# Antibody Side Chains at the Surface of MKP1

The target is MKP1, a protein-tyrosine-phosphatase from Arabidopsis thaliana. The site combines strands, neighboring loops and a helical face bearing both acidic and hydrophobic side chains.

Target sequence: ECSKVADHIYVGGDAVAKDKSILKNNGITHILNCVGFICPEYFKSDFCYRSLWLQDSPSEDITSILYDVFDYFEDVREQSGRIFVHCCQGVSRSTSLVIAYLMWREGQSFDDAFQYVKSARGIADPNMGFACQLLQCQKRVHA

Starting antibody Fv: VH: EVQLVESGGGLVQPGRSLRLSCTASGFTFGDYAMDWVRQAPGKGLEWVAEIKSKNYNYDTYYAESVKGRFTISRDDSKSIVYLQMNSLRTEDTALYYCTRERPLQYYFDYWGKGTTVTVSS VL: DIQMTQSPSSVSASVGDRVTITCRASNSIRAILNWYQQKPGKAPKLLIYKASSLQSGVPSRFSGSGSGTDFTLTISSLQPEDFASYFCQQQYNHEWTFGGGTKVEME

Every structure and outcome here is computed, and none comes from a binding experiment. Antibody residues carry H: (heavy) or L: (light) and are numbered sequentially along each chain, while target residues have no prefix. Each design is compared with the parent, the best design up to that point.

## The light chain near Lys44 and Arg50

Problem 1. What does L:Q91S, in CDR-L3, do to the starting design?

Solution. Computed binding goes up sharply, and this design becomes the parent. Both residues hydrogen-bond to Arg50 through their backbone, so that contact does not explain the gain. The smaller serine may let the loops settle better, since H:Asn57 and L:Asn27 gain bonds to the backbones of Trp53 and Ser45, respectively.

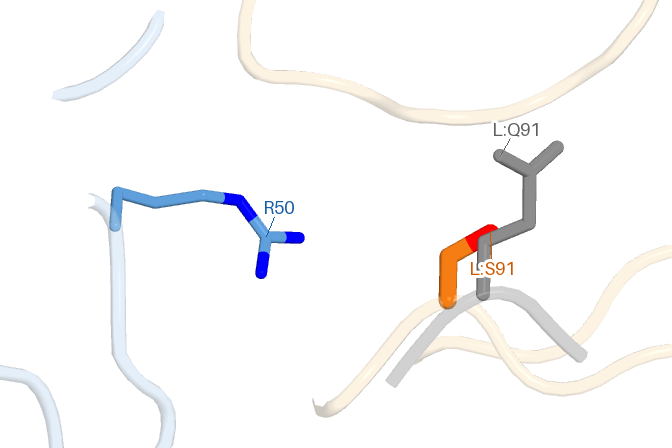
L:Q91S beside Arg50, with the old side chain gray, the new one orange and target residues blue. Throughout, dashed lines are the polar contacts of just the one model drawn; the description keeps to bonds found in a majority of the models.

Problem 2. How does L:N27D, in CDR-L1, fare?

Solution. It is predicted to bind more weakly, so the parent stays. Asparagine bonds to the Ser45 backbone, whereas aspartate finds no lasting partner, perhaps because its side chain cannot donate a hydrogen bond. H:Gln105 also loses its bond to Asp75.

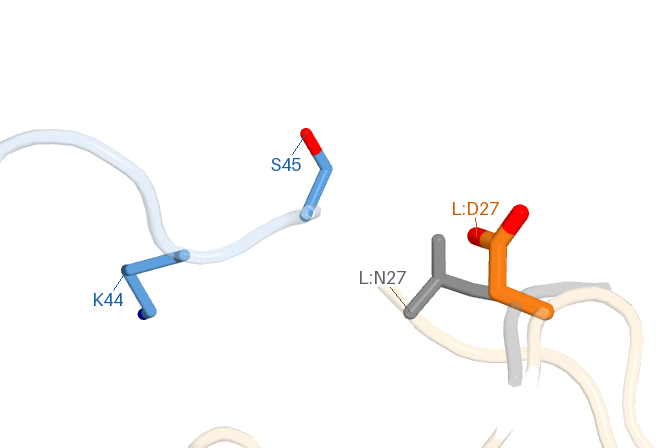
L:N27D with Lys44 and Ser45.

Problem 3. What follows from L:H94Q, in CDR-L3?

Solution. Computed binding is about level, and the mutation is not kept. Glutamine preserves histidine's hydrogen bond to Lys44, which uses the antibody backbone.

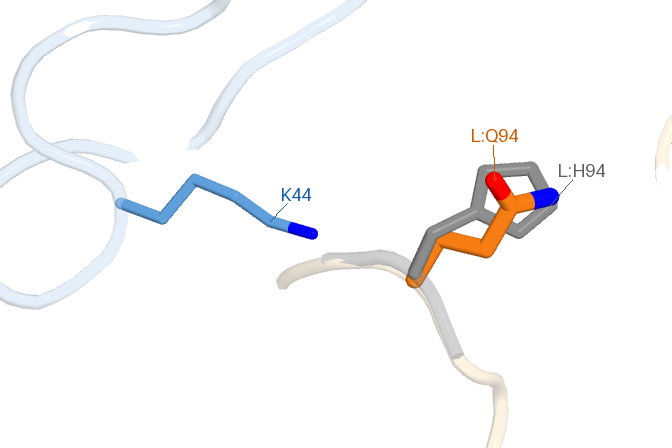
L:H94Q next to Lys44.

Problem 4. What is the effect of L:S91R in the same loop?

Solution. It is predicted to diminish binding greatly, so serine remains. The parent has a backbone bond to Arg50 here, but the mutant cannot be placed reliably on the target. Crowding would fit the order serine, glutamine, arginine, and repulsion from Arg50 may contribute.

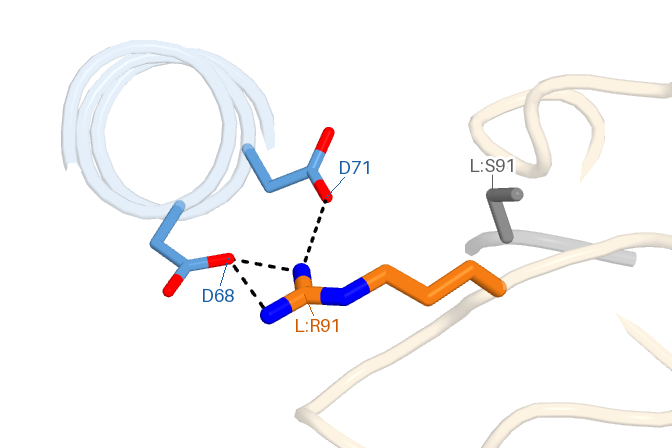
L:S91R with Asp68 and Asp71, the parent overlaid on the new pose.

Problem 5. How does L:H94D compare with the parent?

Solution. Computed binding goes down, and the design is set aside. A salt bridge with Lys44 replaces the backbone bond, but L:Asn27 and L:Arg30 lose their bonds to the backbones of Ser45 and Gln79. The new charge pair apparently cannot repay those losses.

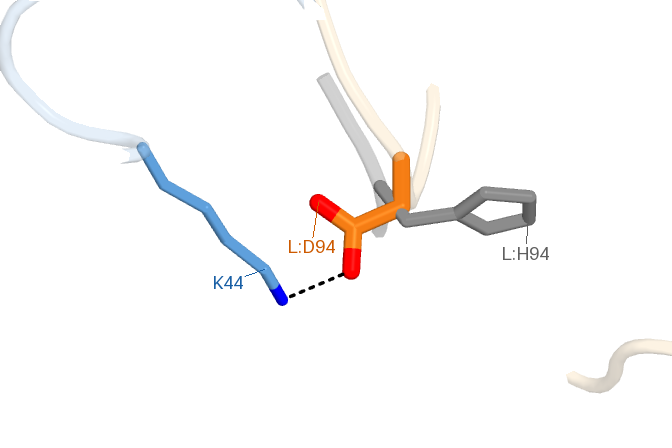
L:H94D next to Lys44.

Problem 6. And how does L:H94R compare?

Solution. It is expected to be a stronger binder and becomes the parent. The backbone bond to Lys44 persists, and H:Asn57 gains a bond to Glu60 as L:Asn27 loses Ser45. Attraction toward nearby Glu41 could explain why arginine helps, glutamine is neutral and aspartate hurts, although this design shows no salt bridge to it.

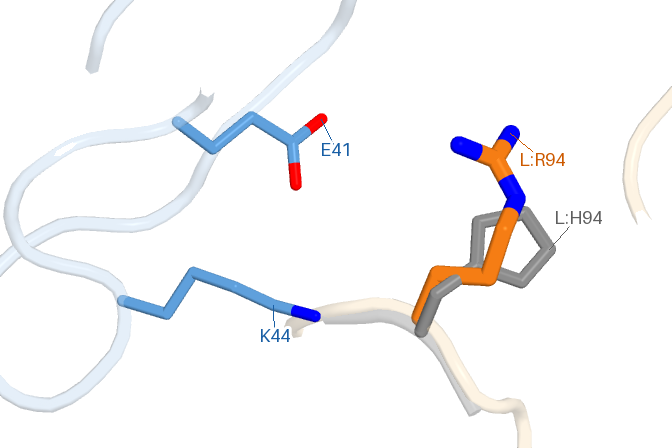
L:H94R with Glu41 and Lys44.

## CDR-H2 at Trp53 and Glu60

Problem 7. What happens with H:N57Q?

Solution. Predicted binding hardly moves, and the parent stands. The longer amide keeps the hydrogen bond to Glu60 but loses the one to the Trp53 backbone. H:Asp59 also loses its bond to Trp53, while a salt bridge from H:Arg102 to Asp71 may compensate.

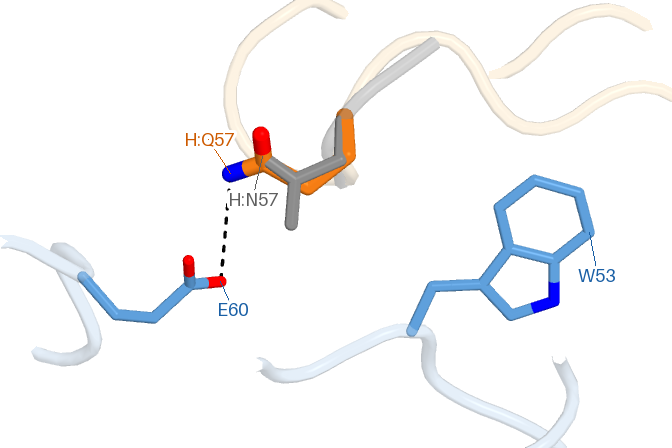
H:N57Q with Trp53 and Glu60.

Problem 8. What about H:N57H?

Solution. This design is predicted to bind slightly more tightly and is carried forward. Histidine retains asparagine's bonds to Glu60 and the Trp53 backbone, and its ring also rests against both residues. That added packing plausibly supplies the small gain, along with renewed contact between L:Asn27 and Ser45.

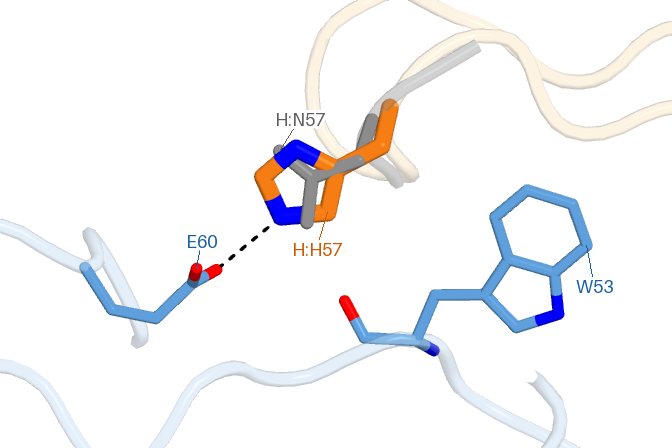
H:N57H with Trp53 and Glu60.

## Where strands meet the helical face

Problem 9. What results from pairing H:L104W in CDR-H3 with L:I32F in CDR-L1?

Solution. Computed binding goes down steeply, and neither mutation is kept. In the parent, H:Leu104 nestles against Asp68, Val69 and Tyr72 while its backbone bonds to Arg50, and L:Ile32 touches Cys48. The mutant's placement is too uncertain to assign contacts. Tryptophan may overfill the leucine's space, but neither mutation is tested alone.

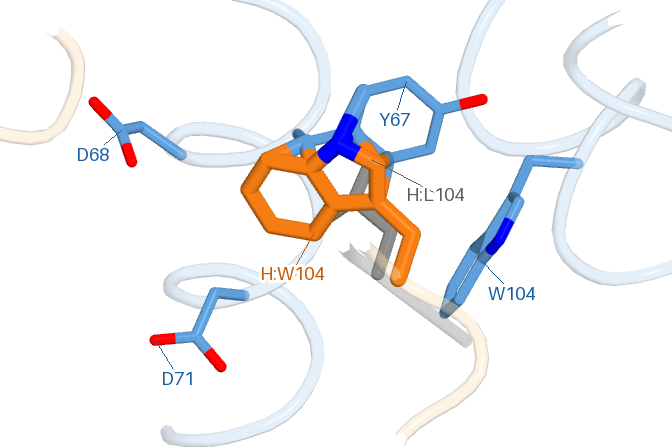
H:L104W with the target's Tyr67, Asp68, Asp71 and Trp104, the parent overlaid on the new pose.

Problem 10. How does L:I32R fare together with L:N93V in CDR-L3?

Solution. The design is expected to be a much weaker binder and is dropped. Arginine trades Cys48 for packing against Tyr72 and a salt bridge with Asp75, but brings its positive charge close to Arg50. Valine gives up asparagine's hydrogen bonds to the backbones of Lys44, Phe47 and Tyr49. Repulsion, lost bonds or both could be responsible.

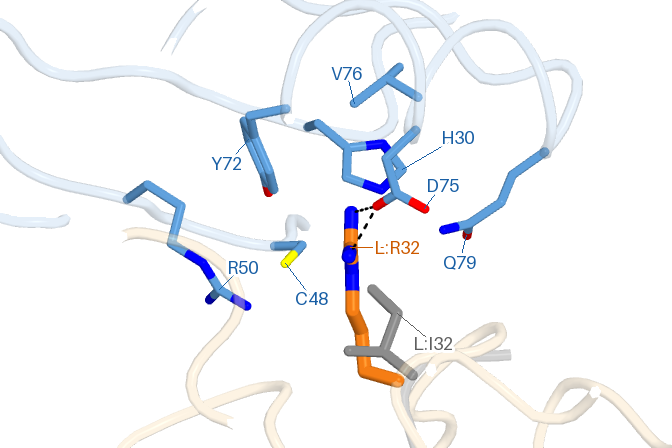
L:I32R among Cys48, Arg50, Tyr72 and Asp75.

Problem 11. What do L:A31N and L:I32W do together in CDR-L1?

Solution. They are predicted to boost binding, and both enter the parent. Alanine only grazes Gln79, whereas asparagine hydrogen-bonds to it, and neighboring L:Arg30 gains contact there too. Tryptophan keeps the Cys48 contact, spreads over His30, Tyr72 and Asp75, and hydrogen-bonds to His30. A broad, uncharged ring seems to suit this patch, though the credit belongs to the pair.

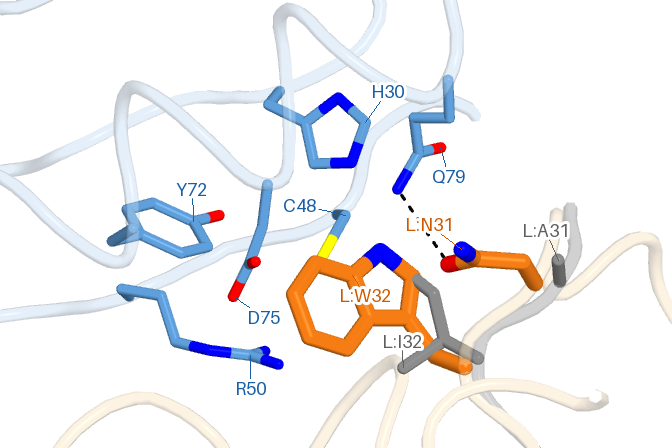
L:A31N and L:I32W among His30, Cys48, Tyr72, Asp75 and Gln79.

Problem 12. What does L:N31H change?

Solution. Computed binding is essentially unchanged, so asparagine stays. Histidine also bonds to Gln79 and adds packing against it. Elsewhere, H:Arg102 gains salt bridges with Asp68 and Asp71 while H:Leu104 loses Tyr72, changes that may offset each other.

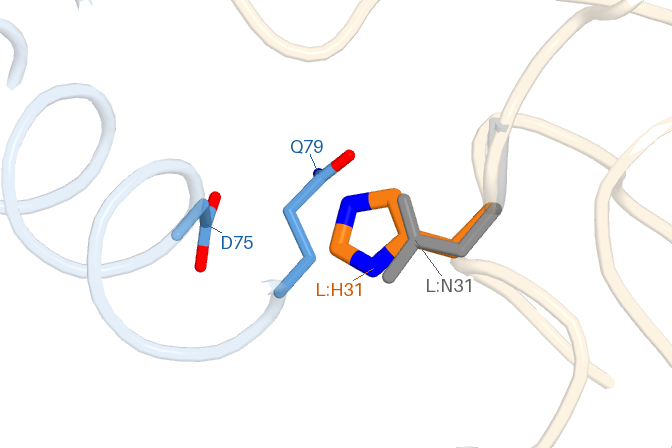
L:N31H with Asp75 and Gln79.

## The heavy chain along the acidic helix

Problem 13. What comes of H:Y56V in CDR-H2 combined with H:Q105R in CDR-H3?

Solution. The design is predicted to bind about as tightly as the parent, which is retained. Valine still touches Leu52 but lacks tyrosine's contact with Ile65 and hydrogen bond to Asp68. Arginine turns glutamine's hydrogen bond with Asp75 into a salt bridge. A loss and a gain may cancel, or both mutations may matter little.

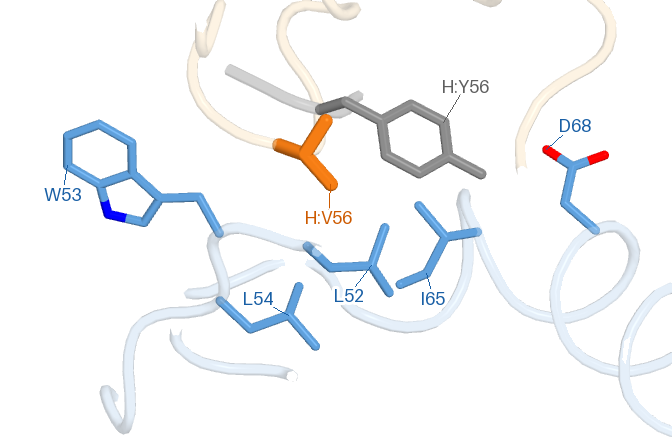
H:Y56V with Leu52, Ile65 and Asp68.

Problem 14. What is the effect of H:R102Y, in CDR-H3?

Solution. It is predicted to bind far more weakly and is not adopted. Arginine has no persistent target contact in the parent, and the mutant has no dependable placement, so contacts do not explain the drop. Positive charge may matter near this helix, since the arginine pairs with Asp71 in several other designs.

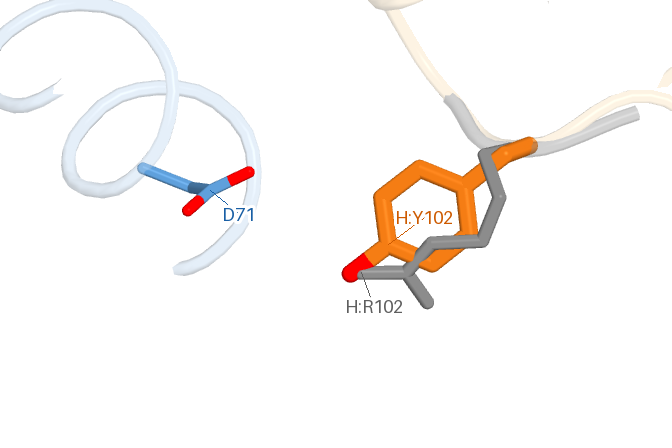
H:R102Y with Asp71, the parent overlaid on the new pose.

## The whole interface

The best design is that of Problem 11, carrying L:Q91S, L:H94R, H:N57H, L:A31N and L:I32W. It is predicted to bind far more tightly than the start, and its interface is modelled with confidence.

Its sequence: VH: EVQLVESGGGLVQPGRSLRLSCTASGFTFGDYAMDWVRQAPGKGLEWVAEIKSKNYHYDTYYAESVKGRFTISRDDSKSIVYLQMNSLRTEDTALYYCTRERPLQYYFDYWGKGTTVTVSS VL: DIQMTQSPSSVSASVGDRVTITCRASNSIRNWLNWYQQKPGKAPKLLIYKASSLQSGVPSRFSGSGSGTDFTLTISSLQPEDFASYFCQQSYNREWTFGGGTKVEME

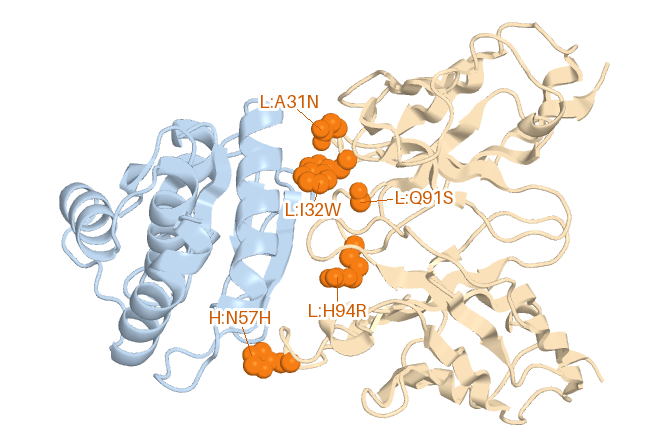
The final complex, with the target pale blue, the antibody pale orange and side chains that differ from the start as orange spheres.

In the light chain, the predictions favor a small residue at L:91 beside Arg50, arginine at L:94, and tryptophan at L:32 paired with asparagine or histidine at L:31 for Gln79. The best design also keeps L:Tyr92 and L:Asn93, which hydrogen-bond along the stretch from Lys44 to Arg50. In the heavy chain, the predictions lean slightly toward histidine at H:57 and favor retaining H:Arg102 near the acidic helix, with H:Leu104 against Val69 and Tyr72.

They disfavor arginine at L:91, aspartate at L:27 or L:94, and tyrosine at H:102, as well as the pairs H:L104W with L:I32F and L:I32R with L:N93V. On this surface, added packing that preserves backbone hydrogen bonds is predicted to serve better than a salt bridge gained while those bonds are lost.